Scientist: How does a small helical binder grip a surface where greasy side chains sit among polar rings and charges? That is the problem posed by this SEC-C domain-containing protein from Cytophagaceae.

The target sequence is MINGIGLFKKEAKYINDHFPTLAYAEEENGHPFIYGEILLTDPENELLDSYLIKIVPTDNYPLSFPKVFERGGRIPINVDWHVFPDGHCCLMSIPQETLTCKKGITLVWFIEQEVIPYFYNQKHRELFGYFLKERSHGNKGHIEFFQEKFNTTDLDFIVKMLHFIAKKKEPKNTDKCFCGGTSKYKKCHRTLYREFQLFDTGEILLYVKLIQKYIIAQGS

The starting minibinder is NKKFRKEIISLMIKLFKKYGFDTGDDFDFDDEKEIKEIIKKVYKKLNKEDQFALRFLWRLFLKFR

Here is the predicted structure of the unmutated complex.
């Protein structure tokens, strides 16, 4: 089995073929990385701007995103600017990253679908003073992910649904949905149930605890 | 996506108005061809900073169309 660093290295060696302004390199200790420029272009493919970046592997790639660093000093190291304290870019909430990675990712997909859009959002803030795509950071951001997925702000309902999903006993397609509504499971929450099956039971229960802690904090 | 698209359109309208282009009530801001035609008319009249902003907004509009 190729480990996460090895898989990253295999994919990164050909990154220039897909992104001519990005290149593969290695640290002196042999640790692989990608460096270069993310290009922002207008619809006529004329350059608007670029960001100098470095992409480094994580040990469990492709089950987590590589870390992306903006190296040109253009983006403050601040969670409100979607940058973690260690300087790497915050591309999405942790639960969404986990689901995304479990569905399968490649470096080309990752750069196209997550890295490039992040930098367009950063450029929007530079030009207009606010992020076009805005989400809360930390626990509130995790809460917002679940509220969006379940299409409700009712956190007690979400906790009950997650407990059911954690049992890993899928309903029959024609059963009444486990949400307590009148629709059949197939037409109601089957897509959500099956997506969340990608989480291990322990991960689901960890999120339940996070949501319950948030509920208590809001009630005080 | 509709929220992001609406915000992008709002920013483009502000640029058009800044340079005297009033689109009127019957202009279809969901019609990419009509927006492109206004951009062609207004672009050279914008200063360089606003030209840059309009090119960027046009890219974003096409990403969220």

Colleague: The structures and binding outcomes here are all computed, reflecting a model's assessment of the interface rather than measurement. The binder's first helix lies along target Phe128, Tyr130, Leu132 and Lys133. Its third helix covers the target helix bearing Tyr120, Lys123, His124 and Leu127, and reaches target Leu48 and the loop at Asp42 and Pro43.

Scientist: With that as the working design, what do p.Phe4Met and p.Leu11Phe do in the binder's first helix?

Colleague: Phe4 rests against target Leu132 and Lys133, and Leu11 against Phe128. Predicted affinity decreases sharply. No reliable bound arrangement emerges, so there are no contacts to show which swap is responsible.

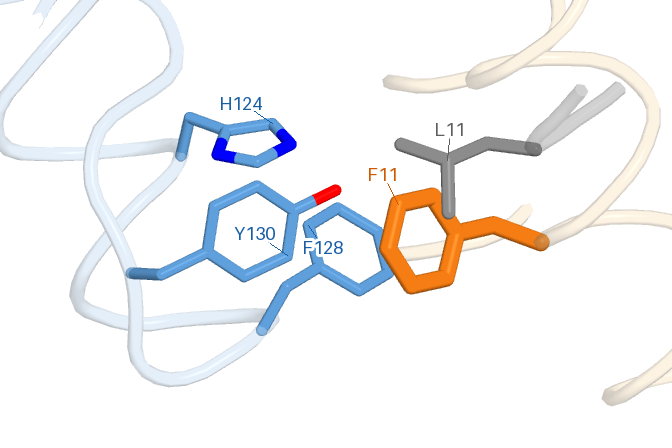
The p.Leu11Phe swap, with the old side chain gray, the new one orange, and target His124, Phe128 and Tyr130 blue. Dashes in these pictures mark polar contacts in a single prediction; some don't hold up in repeat predictions, and the text doesn't count them.

Scientist: What about p.Ala53Arg with p.Arg55Asn, in the third helix?

Colleague: Ala53 grazes target Phe128. Arg55 forms a salt bridge with target Asp42, touches Leu48 and hydrogen-bonds to the Leu47 backbone. The pair brings a large decrease in predicted affinity, and the binder cannot be placed with confidence. Losing the salt bridge may contribute, since asparagine is short and neutral.

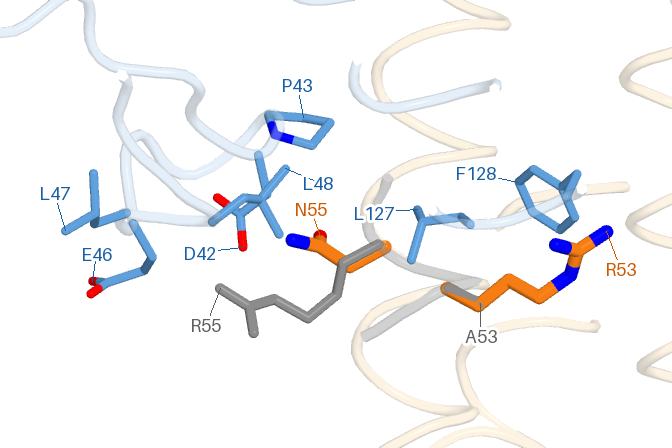
The p.Arg55Asn and p.Ala53Arg swaps, laid onto the earlier pose, near target Asp42, Leu47, Leu48 and Phe128.

Scientist: And p.Leu11Asp alone?

Colleague: Leu11 touches only target Phe128. Predicted affinity increases greatly, and this becomes the working design. Asp11 keeps that contact, lies against target Tyr130 and hydrogen-bonds to both His124 and Tyr130, while binder Glu7 gains a hydrogen bond to the target's Lys133 backbone. The carboxylate probably satisfies polar ring groups that leucine cannot.

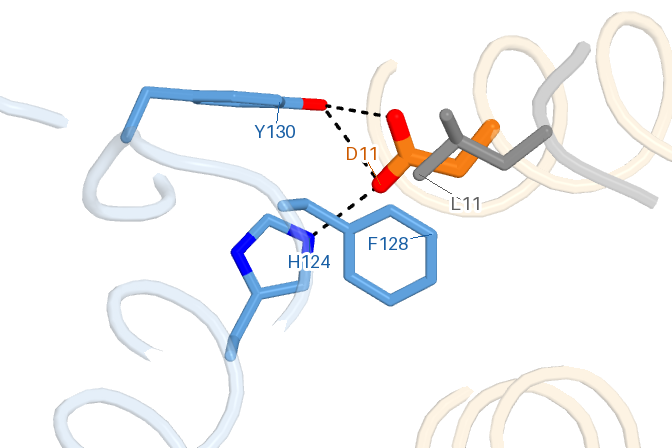
The p.Leu11Asp swap beside target His124, Phe128 and Tyr130.

Scientist: How does p.Phe56Ala fare with p.Leu57Met?

Colleague: Phe56 nestles among target Leu48, Tyr120, Lys123, His124 and Leu127, and Leu57 meets Phe128. Here predicted affinity decreases. The binder shifts, leaving Ala56 with only target Tyr120 and His124 and putting Met57 on Leu132; binder Asp11 loses its bond to His124. Removing the ring plausibly leaves the site underfilled, although both swaps may matter.

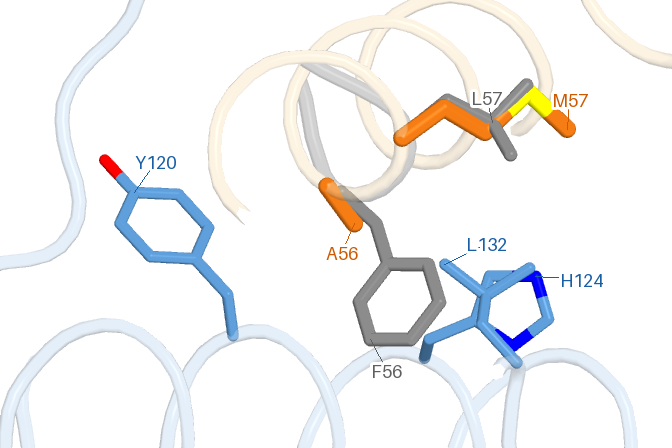
The p.Phe56Ala and p.Leu57Met swaps, with the old binder laid onto the new pose, near target Tyr120, His124 and Leu132.

Scientist: What happens with p.Leu60Glu?

Colleague: Leu60 lies against target Tyr120 and His124. Predicted affinity decreases steeply, with no dependable pose. A likely reason is the cost of stripping water from a carboxylate where a hydrocarbon had covered the rings.

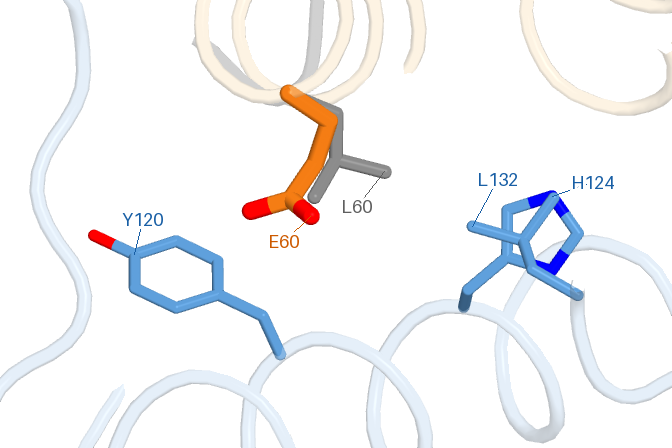
The p.Leu60Glu swap, laid onto the earlier pose, near target Tyr120, His124 and Leu132.

Scientist: And the trial of p.Glu7Asp with p.Phe56Leu?

Colleague: Glu7 touches target Tyr130 and Leu132 and bonds to the Lys133 backbone, while Phe56 spans Leu48 and the target helix. Predicted affinity is about the same, so neither swap is kept. Asp7 retains the packing without the hydrogen bond, and Leu56 reaches the same residues as the ring. A sizeable aliphatic side chain can apparently serve there, at least in this pairing.

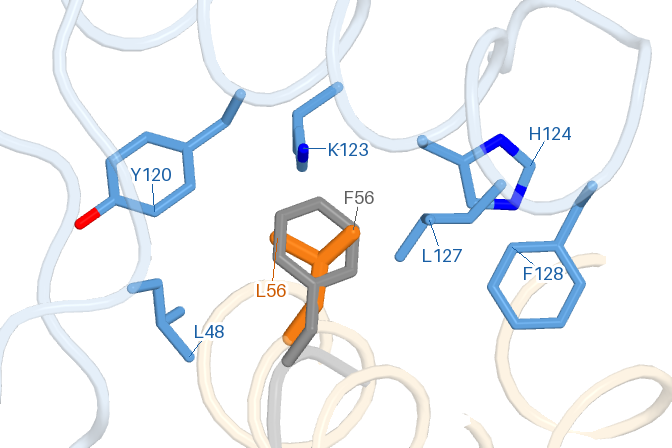
The p.Phe56Leu swap among target Leu48, Tyr120, Lys123, His124, Leu127 and Phe128.

Scientist: What does p.Phe64Tyr do?

Colleague: Phe64, near the binder's end, touches target Pro117 in the working design. Predicted affinity holds roughly level, and phenylalanine stays. Tyr64 only brushes the proline, and its hydroxyl seems to find no target partner.

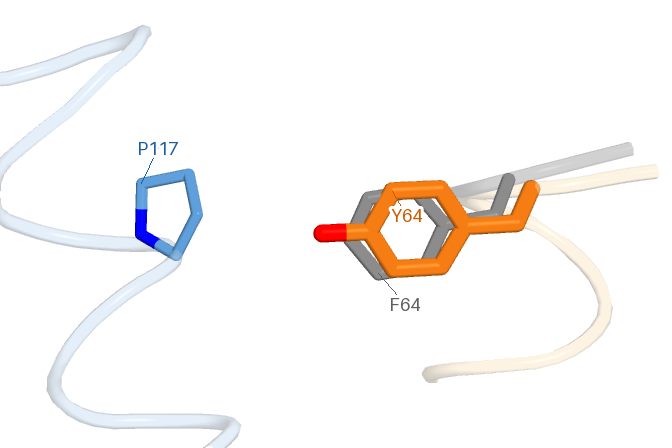
The p.Phe64Tyr swap beside target Pro117.

Scientist: How about p.Leu57Ala?

Colleague: Leu57 leans on target Phe128. There is a large decrease in predicted affinity. Ala57 still touches Phe128, and although binder Arg59 loses a bond to the target's Asp42 backbone, other contacts appear. The contacts do not explain a loss this large.

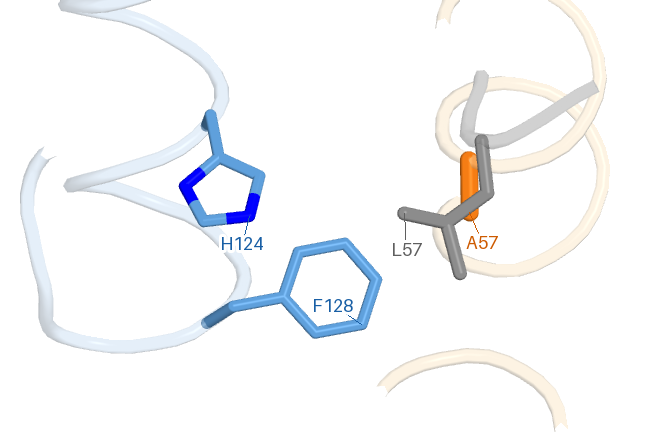
The p.Leu57Ala swap near target His124 and Phe128.

Scientist: And if p.Phe52His accompanies p.Leu57Ala?

Colleague: Phe52 covers target Leu48, Lys123 and Leu127, with Leu57 on Phe128 as before. Against the working design, predicted affinity decreases, though by less than with p.Leu57Ala alone. Both positions keep their neighbours, and His52 adds a hydrogen bond to target Lys123, which may partly offset the alanine's cost.

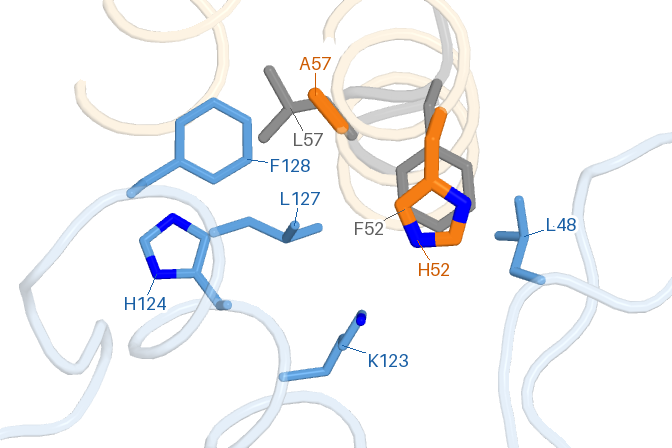
The p.Phe52His and p.Leu57Ala swaps near target Leu48, Lys123, Leu127 and Phe128.

Scientist: What comes of p.Ala53Lys with p.Leu60Ile?

Colleague: Ala53 scarcely reaches target Phe128, and Leu60 sits on Tyr120 and His124. Predicted affinity increases, so both swaps enter the working design. Lys53 now lies against Phe128, as does binder Phe56, and Ile60 adds target Leu132. Lysine's long hydrocarbon stem and isoleucine's branching may improve the fit, but their contributions cannot be separated.

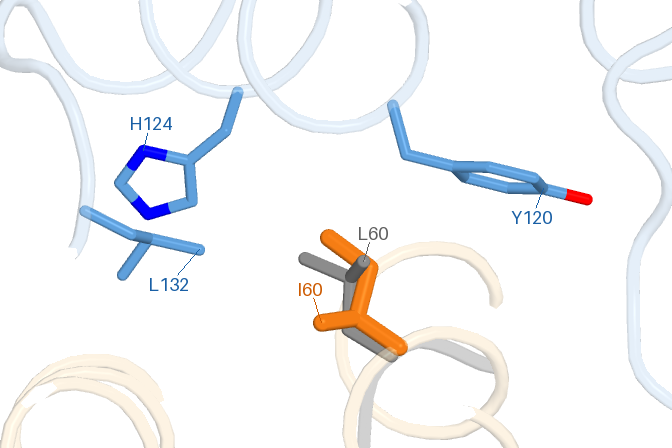
The p.Leu60Ile swap beside target Tyr120, His124 and Leu132.

Scientist: What of p.Phe56Arg with p.Lys63Phe?

Colleague: Phe56 contacts target Leu48 and the helix face from Tyr120 to Phe128, and Lys63 touches Tyr120. This trial decreases predicted affinity greatly and yields no trustworthy pose. Burying arginine's charge near target Lys123 is a plausible cause, though Phe63 could also contribute.

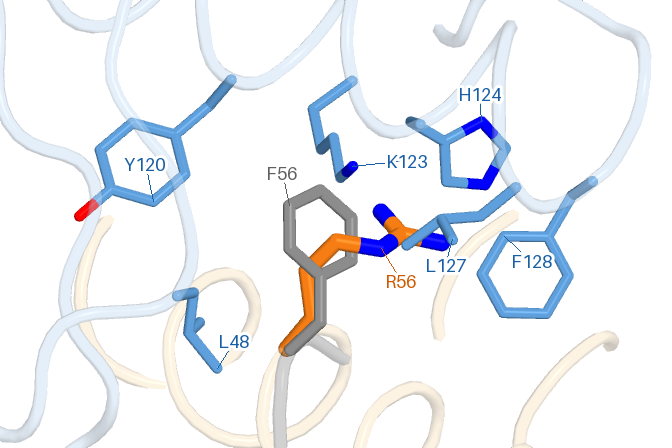
The p.Phe56Arg swap, laid onto the earlier pose, among target Leu48, Tyr120, Lys123, His124, Leu127 and Phe128.

Scientist: And p.Phe4Leu with p.Lys63Met?

Colleague: Phe4 meets target Leu132 and Lys133, while Lys63 meets only Tyr120. An increase in predicted affinity carries both into the working design. Leu4 keeps the same partners and Met63 adds target Pro117, although binder Ile60 loses target His124 and Leu132. Uncharged, flexible methionine may suit the proline and tyrosine rings, but neither swap is tested alone.

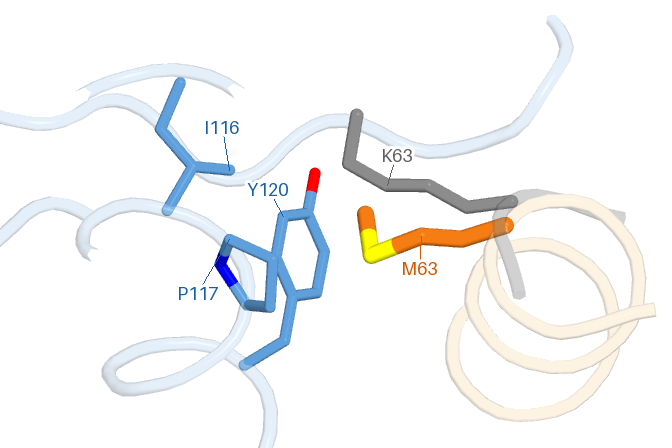
The p.Lys63Met swap near target Ile116, Pro117 and Tyr120.

Scientist: How do p.Phe56Tyr and p.Phe64Met fare together?

Colleague: Phe56 sits between target Leu48 and the helix, and Phe64 rests on Pro117. Predicted affinity decreases sharply. Tyr56 hydrogen-bonds to target His124 and to the backbone of Tyr120 and His124, but leaves Leu48; Met64 makes no lasting contact. Binder Glu7 also loses its hold on target Leu132 and Lys133. The new bonds perhaps fail to repay hydroxyl burial and lost packing.

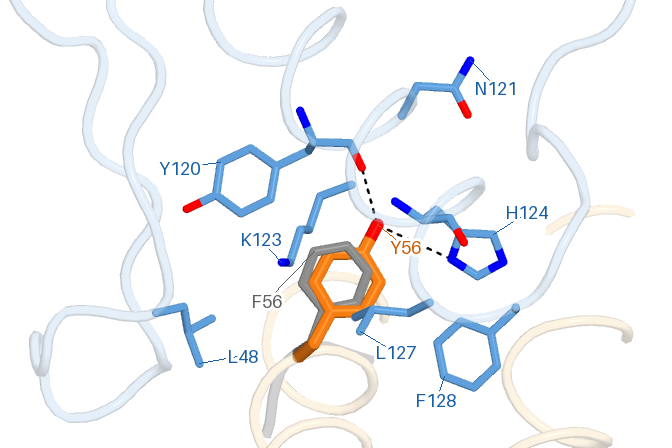
The p.Phe56Tyr swap among target Leu48, Tyr120, Lys123, His124, Leu127 and Phe128.

Scientist: What about p.Ile9Leu?

Colleague: Ile9, in the binder's first helix, has no persistent contact with the target. Predicted affinity is essentially unchanged, and isoleucine stays. Leu9 has none either, which probably explains the result.

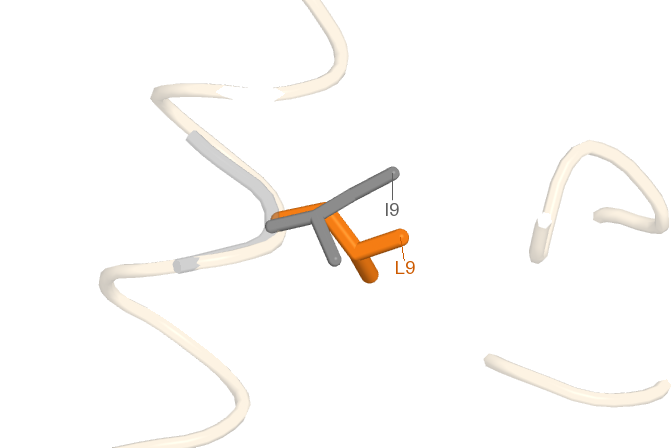
The p.Ile9Leu swap, with no target residue close enough to draw.

Scientist: And p.Asp11Ala with p.Phe52Trp?

Colleague: Asp11 bonds to target His124 and Tyr130 and touches Phe128; Phe52 covers Leu48, Lys123 and Leu127. A large decrease in predicted affinity follows. Ala11 no longer engages the target, whereas Trp52 keeps its neighbours and adds a bond to the Leu48 backbone. Losing aspartate's hydrogen bonds is the likelier cause, given the p.Leu11Asp trial, though tryptophan's bulk may also count.

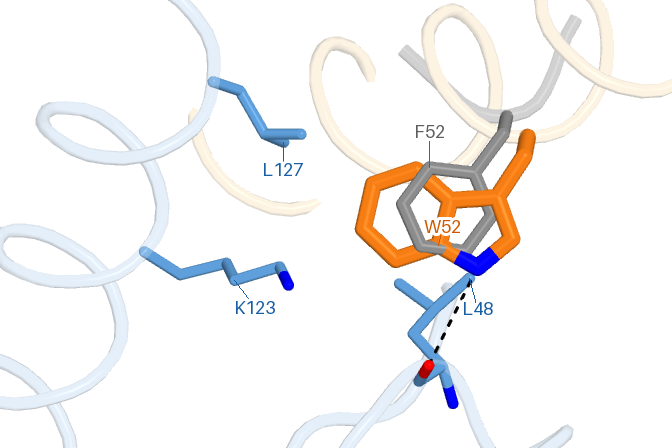
The p.Phe52Trp swap beside target Leu48, Lys123 and Leu127.

Scientist: What does p.Arg59Ile do?

Colleague: Arg59 hydrogen-bonds to the backbone of target Thr41 and Asp42 and lies against Asp42, Pro43 and Tyr120. Predicted affinity decreases, so arginine stays. Ile59 keeps the packing and adds target Leu48, but its side chain cannot donate hydrogen bonds, and binder Arg55 loses its salt bridge. This loop appears to need polar partners.

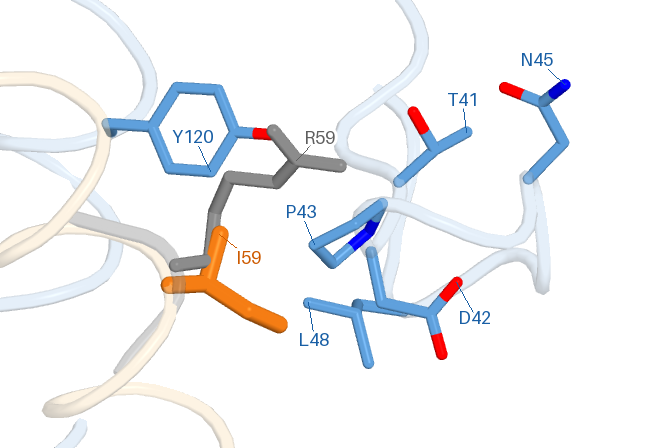
The p.Arg59Ile swap near target Thr41, Asp42, Pro43, Leu48 and Tyr120.

Scientist: Which design comes out best overall?

Colleague: The one carrying p.Phe4Leu, p.Leu11Asp, p.Ala53Lys, p.Leu60Ile and p.Lys63Met. Its predicted affinity is far above the starting design's, and its interface is modelled with confidence.

Its sequence is NKKLRKEIISDMIKLFKKYGFDTGDDFDFDDEKEIKEIIKKVYKKLNKEDQFKLRFLWRIFLMFR

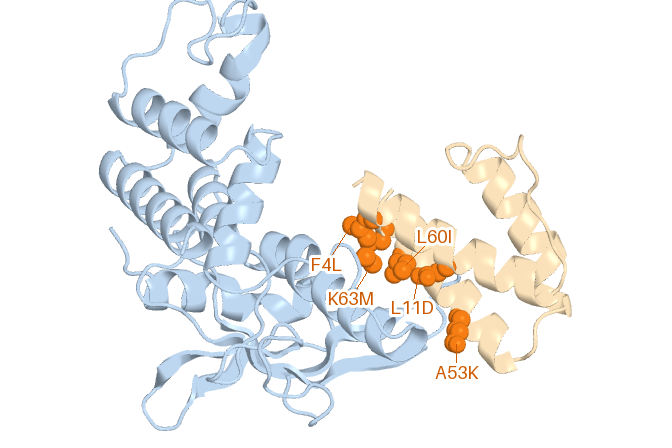
The whole final complex, with the target pale blue, the binder pale orange and the side chains that differ from the start as orange spheres.

Scientist: So what does this target want from a binder?

Colleague: The predictions favor a nonpolar centre flanked by polar anchors. On one side, binder Asp11 bonds to target His124 and Tyr130, the clearest gain from a single swap. On the other, binder Arg55 and Arg59 hold the target's Asp42 loop by salt bridge and backbone hydrogen bonds.

Between them, the favored binder residues are substantial and hydrophobic: phenylalanine at 52, phenylalanine or perhaps leucine at 56, leucine at 57, and isoleucine or leucine at 60. Leu4, Lys53 and Met63 offer packing at the edges, though their support comes only from paired swaps, and positions 9 and 64 tolerate the conservative swaps tried alone.

The predictions argue against a carboxylate at 60, alanine at 57 and trading the polar anchors for hydrocarbon. Paired trials also disfavor a tiny, charged or hydroxyl-bearing side chain at 56, even where new hydrogen bonds form.